Q: The target, a bacterial ferrous iron transporter FeoA-like domain-containing protein, has a lone cysteine in a loop near its N-terminus. What does a nanobody need to recognize the surface around it?

The target sequence is MPLAMVACGETRTIQSFNGDENLKQHLLDIGLVPGEKVEVIGENSSGLILKIKGVRLALNRGLAQRITVY

The starting nanobody is QVQLVESGGALVQPGGSLRLSCAASGFTSSIYLYRWYRQAPGKEREWVAGIRIVGNATSYEDSVKGRFTISRDDARNTVYLQMNSLKPEDTAVYYCAAHDPSYSGYYRSKDYWGQGTQVTVSS

Predicted complex (target, then binder):
Amino acid sequence: MPLAMVACGETRTIQSFNGDENLKQHLLDIGLVPGEKVEVIGENSSGLILKIKGVRLALNRGLAQRITVY
Amino acid sequence: QVQLVESGGALVQPGGSLRLSCAASGFTSSIYLYRWYRQAPGKEREWVAGIRIVGNATSYEDSVKGRFTISRDDARNTVYLQMNSLKPEDTAVYYCAAHDPSYSGYYRSKDYWGQGTQVTVSS
């Protein structure tokens, strides 16, 4: 399931990314790592608000669709 | 509370089409996400498609991309799953889920599920 389809208050585990190596490296650099837990805590018109390791992160909807979670 | 009723499941031949409906009733105004799931006999329930109300953002499981389309009609509080080019492996009970913010904690979502509708693809 893509991260873009995770409900608010749900916690999922990052499985993989769909995209080029530059995108994958950027997502890794900001803490979106396979095996890491991510919580969706809200949404706005631009995308999702995430919580990873206690840090809040805004992620646009297009990027959230490229992240597969379980 | 919210109640969901799926309908439109039928027996259809391979290559056929069906449109599933998920009618929502009750306090539906705060629902922000609908998801379709399916469960074949002896298998785990799997996610099929979803739609977020903001921006009408849709997404699909890889095996149904290009064949299935999720849509919604706000006036009728109904979400649809148009299923084209049906295959025997699409045979399952299809479930609609709706997600609503918790009234006691805005970070929590209440999950509502329908009872399901049977889709059978067989020659």

A: All structures and binding effects here are computed, and none is measured. Numbering runs sequentially along each chain, without an antibody scheme. Each step alters the best nanobody so far, called the parent sequence.

Q: What comes of isoleucine in place of Leu33 in CDR1, with valine in place of Ser109 in CDR3?

A: Computed binding goes down. Neither the parent sequence nor this variant has a reliable placement on the target, so contacts cannot explain why.

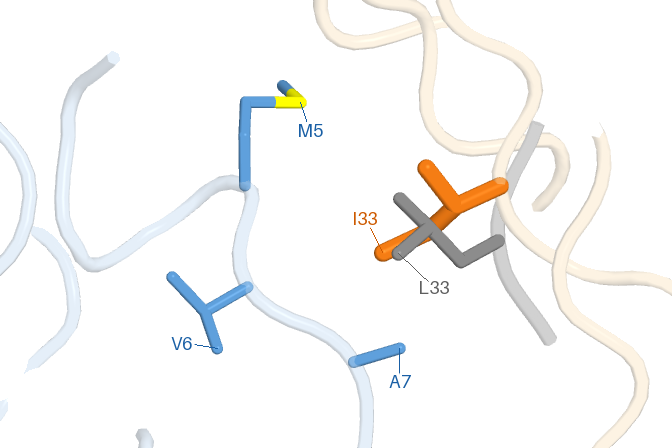
Isoleucine (orange) in place of Leu33 (gray), with target Met5, Val6 and Ala7 (blue). In every panel, a dashed line is a polar contact in that particular model; a bond that most other predictions lack is treated as absent in the text.

Q: And tyrosine in place of Leu33?

A: It is expected to hurt. The larger, aromatic side chain leaves the placement just as unresolved.

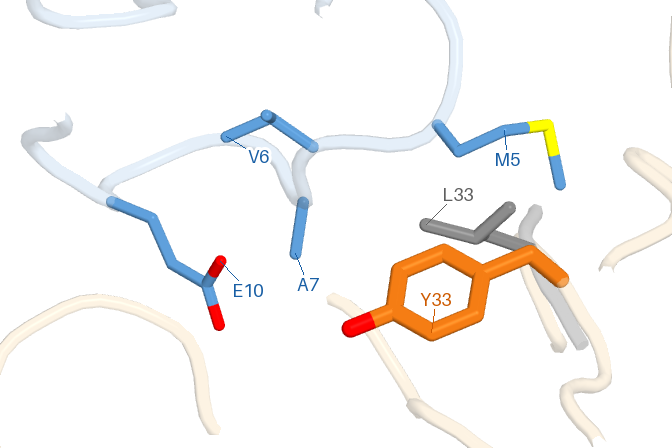
Tyrosine in place of Leu33, with target Met5, Val6, Ala7 and Glu10.

Q: What about valine in place of Tyr107 in CDR3?

A: Predicted binding stays about level, still with no dependable complex. The parent sequence keeps its tyrosine.

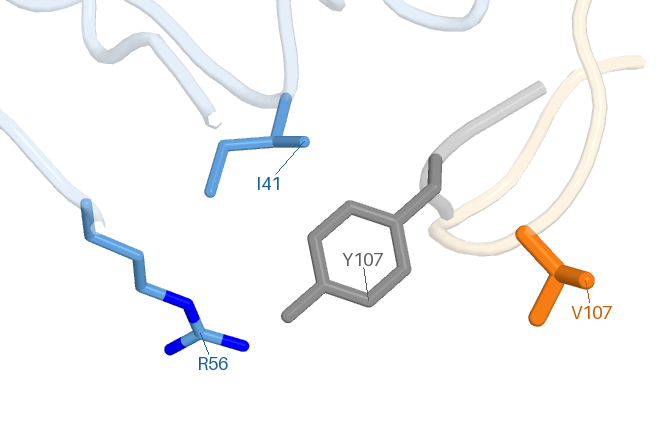
Valine in place of Tyr107, with target Ile41 and Arg56.

Q: Lysine in place of Ile53, in CDR2?

A: Computed binding hardly moves. A positive charge here does not settle the nanobody's position, and it is not kept.

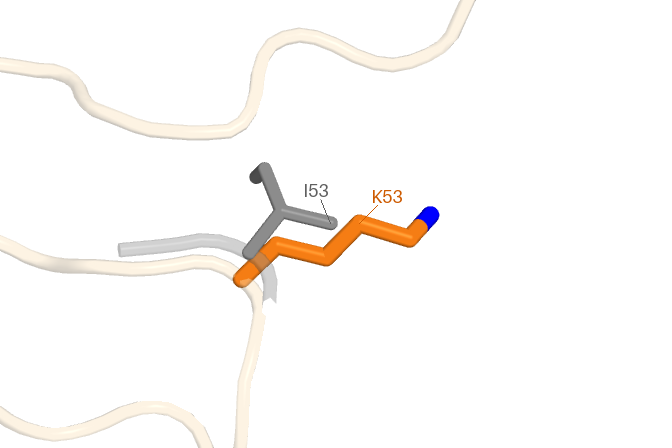
Lysine in place of Ile53, with no target residue close enough to show.

Q: How about leucine in place of Gly50 in CDR2, plus tyrosine in place of Asp111 in CDR3?

A: This variant is predicted to bind more weakly. Both substitutions add bulk, but the geometry is too uncertain to suggest a cause.

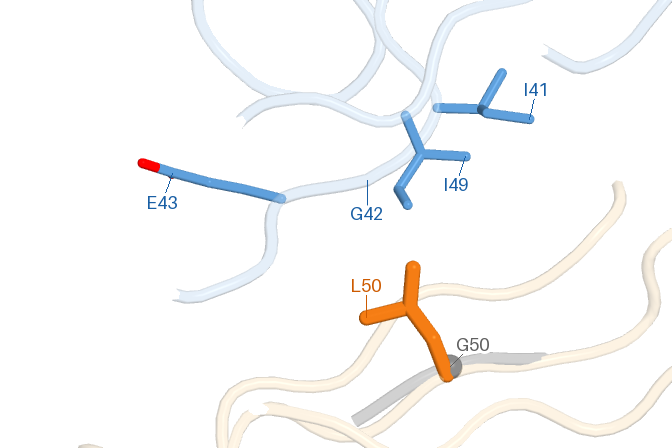
Leucine in place of Gly50, the old binder overlaid on the new pose, with target Ile41, Gly42, Glu43 and Ile49.

Q: What does arginine in place of Asp111 do?

A: Computed binding goes up sharply. The nanobody now adopts a credible position, with Arg111 forming a salt bridge to target Glu10. Aspartate would carry the same charge as that glutamate, so the reversal plausibly turns repulsion into attraction, which neutral tyrosine cannot match. This becomes the parent sequence.

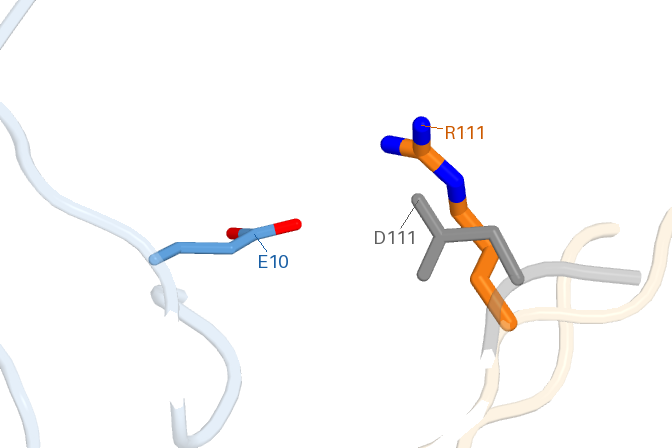
Arginine in place of Asp111, with target Glu10.

Q: And tyrosine in place of Arg52, in CDR2?

A: It is expected to hurt badly. Arg52 hydrogen-bonds to the target backbone at Ala4 and Val6, lies against target Glu43 and Leu48, and forms a salt bridge with that glutamate. With tyrosine, the complex is no longer well defined, probably because one neutral hydroxyl cannot replace a charged group with several hydrogen-bond donors.

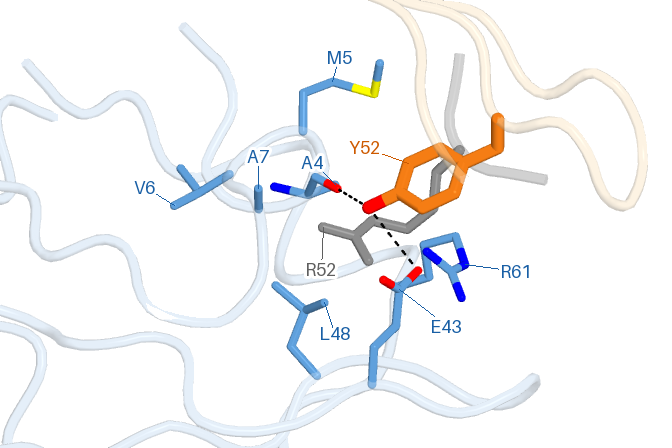
Tyrosine in place of Arg52, with target Ala4, Val6, Glu43 and Leu48.

Q: Suppose tyrosine in place of Arg52 comes with asparagine in place of His99, in CDR3?

A: Computed binding goes far down. His99 rests against target Ala7 in the parent sequence, while the variant has no trustworthy placement. Losing Arg52 could explain that alone, so this says little about asparagine.

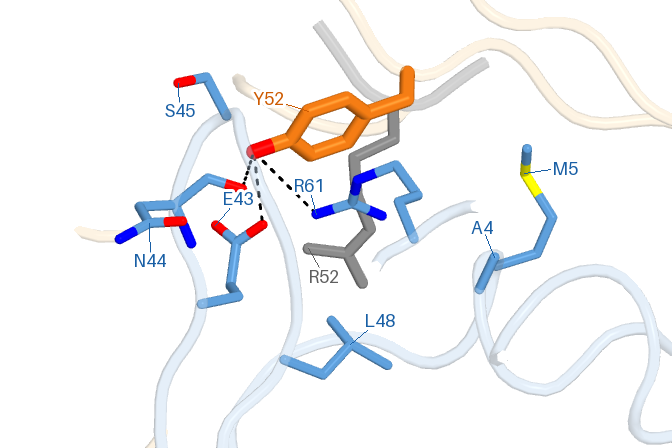
Tyrosine in place of Arg52, with target Ala4, Met5, Glu43 and Leu48.

Q: What about glycine in place of Tyr107?

A: The nanobody is predicted to bind more weakly. Tyrosine's packing against target Ile41 gives way to a hydrogen bond between their backbones, and binder Arg52 loses contact with target Leu48. The new bond apparently does not repay the lost packing.

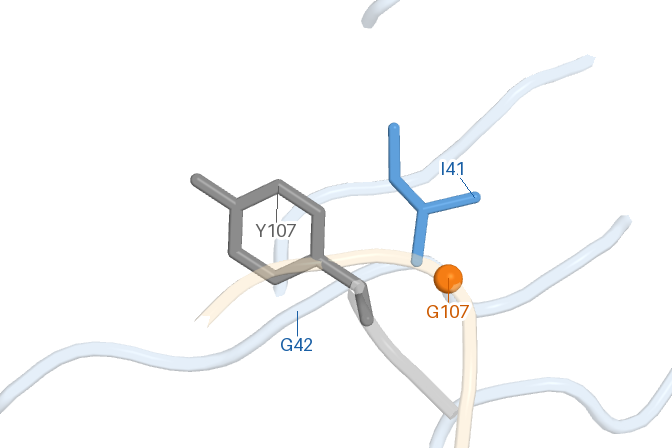
Glycine in place of Tyr107, with target Ile41 and Gly42.

Q: And tyrosine in place of Arg52 with leucine in place of Ala57, both in CDR2?

A: The pair is expected to hurt greatly. Ala57 contacts target Arg61 beforehand, but leucine's contacts cannot be judged: as in each step that removes Arg52, the placement becomes unreliable.

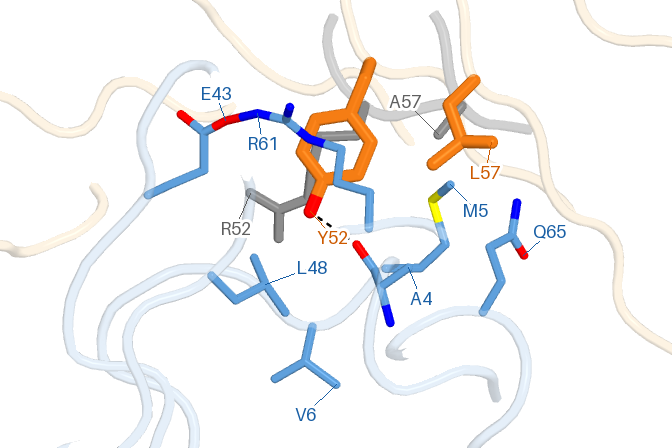
Tyrosine in place of Arg52 and leucine in place of Ala57, with target Met5, Glu43, Arg61 and Gln65.

Q: Glycine in place of Tyr106, in CDR3?

A: Computed binding goes down. The tyrosine has no consistent target contact and glycine only grazes target Ile41, so the contacts do not explain the loss.

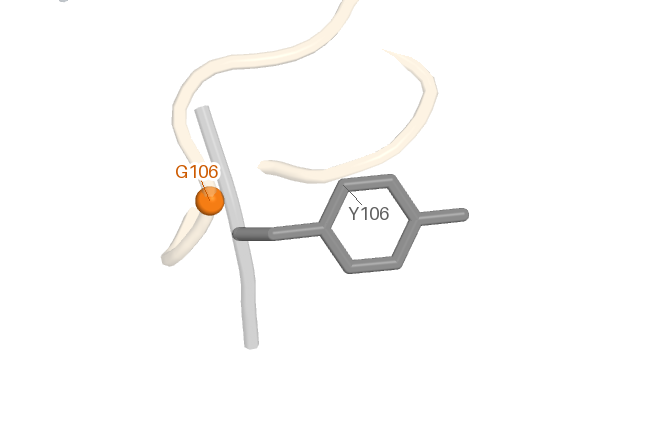
Glycine in place of Tyr106, with no target residue near enough to draw.

Q: What happens with leucine in place of Ala57 and asparagine in place of His99?

A: The design is predicted to bind much more tightly. Where alanine reaches only target Arg61, leucine also meets target Met5 and Gln65. Asparagine keeps histidine's contact with target Ala7. Broader packing by leucine is a plausible reason, but neither substitution is tested alone. Both enter the parent sequence.

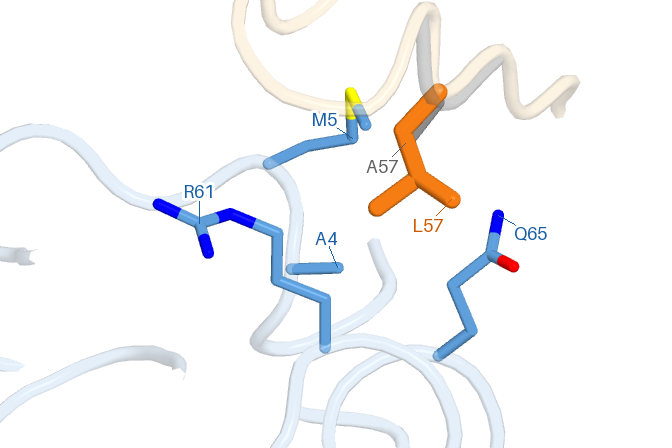
Leucine in place of Ala57, with target Ala4, Met5, Arg61 and Gln65.

Q: How does CDR2 take serine in place of both Val54 and Leu57?

A: That is expected to hurt. Ser54 trades valine's packing against target Arg61 for hydrogen bonds to it, while Ser57 only skims target Met5, Arg61 and Gln65, which leucine covers. This patch seems to favor nonpolar bulk, though the two effects cannot be separated.

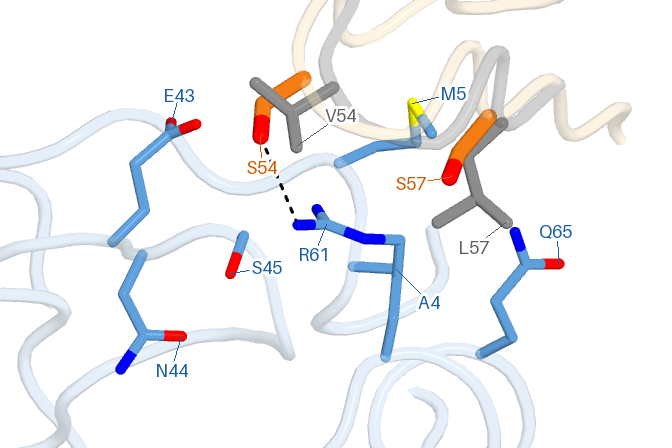
Serine in place of Val54 and Leu57, with target Met5, Arg61 and Gln65.

Q: And isoleucine in place of Leu57?

A: Computed binding is essentially unchanged. Similar in size and equally nonpolar, isoleucine meets the same target residues. The backbone of binder Val54 gains a hydrogen bond to target Arg61 without evident benefit, and leucine stays.

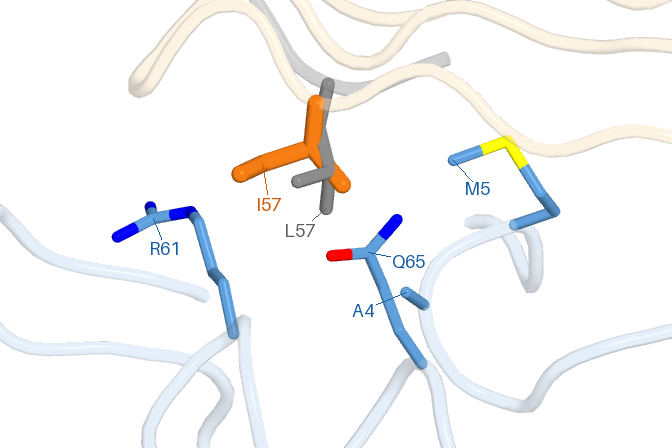
Isoleucine in place of Leu57, with target Met5, Arg61 and Gln65.

Q: What about glycine in place of both Ser59, in CDR2, and Tyr106?

A: Together they are expected to help, and both join the parent sequence. Ser59 lies against target Pro2 and Met5 and hydrogen-bonds to target Gln65, whereas glycine merely brushes the first two. Position 106 loses a faint contact with target Ile41. Elsewhere, binder Tyr107 gains packing with target Gly9, and binder Ser109 with target Cys8, so perhaps the glycines let CDR3 settle closer. Gly106 alone is unfavorable in an earlier parent sequence and Gly59 is untested alone, so the credit stays with the pair.

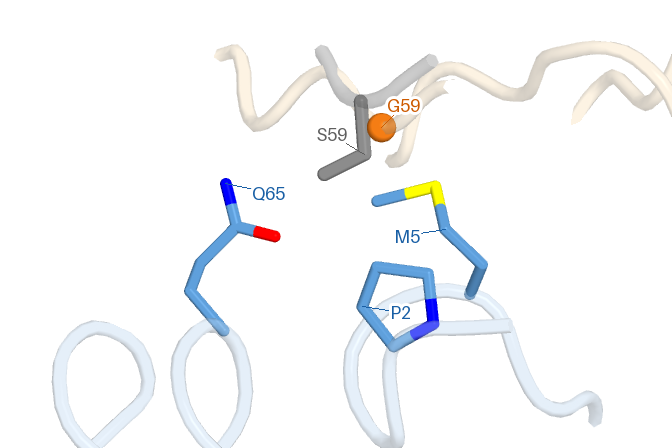
Glycine in place of Ser59, with target Pro2, Met5 and Gln65.

Q: Phenylalanine in place of Gly50, with tryptophan in place of Ser109?

A: Computed binding goes down steeply. Gly50 hardly reaches target Met5, while phenylalanine presses against it and target Ala4. Tryptophan contacts target Cys8 and Gly9 but loses serine's hydrogen bond to the Cys8 backbone. Binder Arg35 and Asn99 gain packing, yet binder Leu33 loses target Met5, and binder Tyr107 loses target Gly9 and its hydrogen bond to target Glu39. The large rings may be displacing their neighbors.

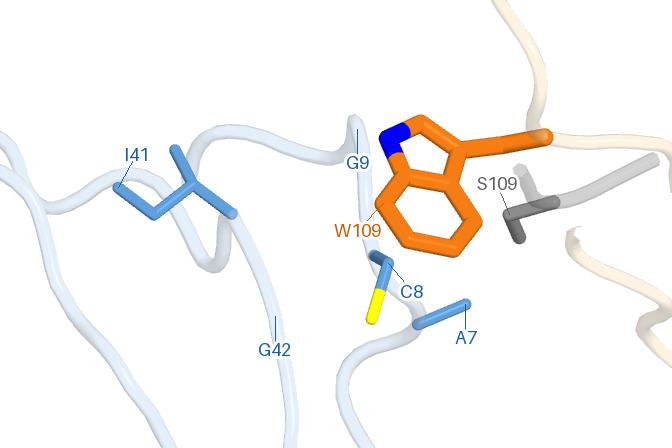
Tryptophan in place of Ser109, with target Ala7, Cys8 and Gly9.

Q: What of arginine in place of Tyr32 in CDR1, with aspartate in place of Ser109?

A: The variant is predicted to bind more weakly. Both original residues touch target Cys8 and hydrogen-bond to its backbone. Aspartate retains only the packing, and arginine makes glancing contact with target Cys8 and Glu43. Losing those two bonds is the likely cost.

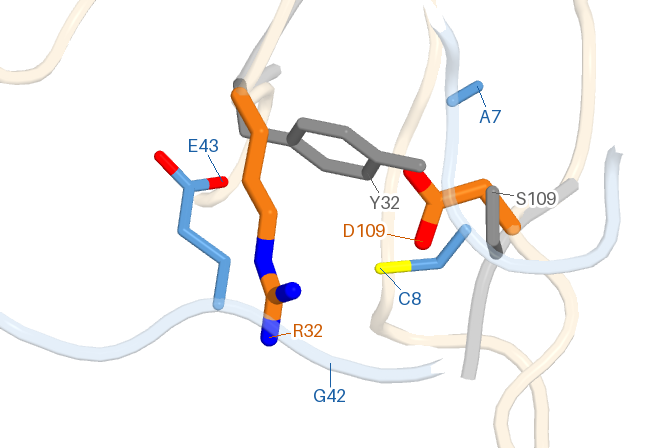
Arginine in place of Tyr32 and aspartate in place of Ser109, with target Cys8 and Glu43.

Q: And isoleucine in place of Arg35 in CDR1, with valine in place of Gly50?

A: They are expected to hurt severely, leaving no reliable complex. Arg35 hydrogen-bonds to the backbone of target Met5 and pairs with target Glu10, despite the like charge of target Arg12 nearby. Isoleucine can do neither, and valine adds bulk where glycine just reaches Met5. Either substitution could be responsible.

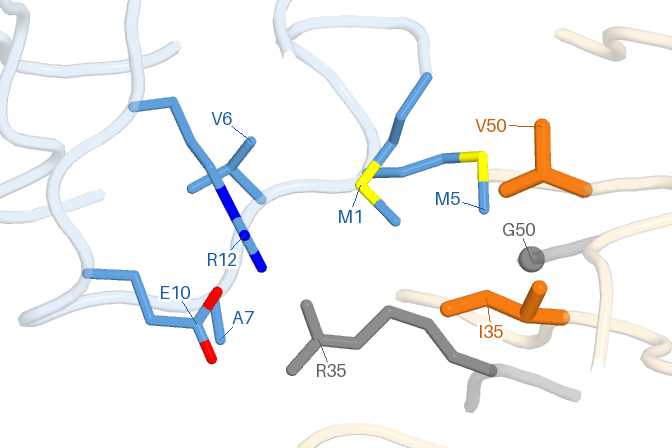
Isoleucine in place of Arg35 and valine in place of Gly50, with target Met5, Glu10 and Arg12.

Q: Which design comes out best overall?

A: It carries Leu57, Gly59, Asn99, Gly106 and Arg111, and is predicted to bind far more tightly than the start, with a confidently modelled interface.

Its sequence is QVQLVESGGALVQPGGSLRLSCAASGFTSSIYLYRWYRQAPGKEREWVAGIRIVGNLTGYEDSVKGRFTISRDDARNTVYLQMNSLKPEDTAVYYCAANDPSYSGGYRSKRYWGQGTQVTVSS

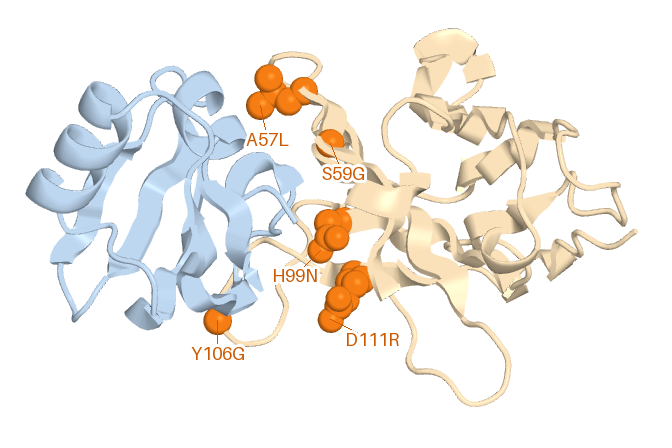
The whole final complex, target pale blue and binder pale orange, with side chains that differ from the start as orange spheres.

Q: So what does this target want from a binder?

A: The predictions favor arginines facing its glutamates: binder Arg111 at target Glu10, probably supported by binder Arg35, and binder Arg52 at target Glu43 and the nearby backbone. They also favor hydroxyl side chains at binder positions 32 and 109, bonding to the backbone of target Cys8.

Packing surrounds these polar contacts. Leucine or isoleucine suits binder position 57, against target Arg61 and Gln65, with binder Val54 alongside. Binder Tyr107 covers target Gly9, Glu39 and Ile41, while binder Leu33 and the unvaried framework residue Trp47 meet target Met5. Glycines at binder positions 59 and 106 are favored as a pair.

In the binder, the predictions argue against losing Arg52, leaving an acid at 111, shrinking 54 and 57 together to serine, or reducing 107 to glycine. Bulk at 50 also looks risky, although every such variant carries a second substitution.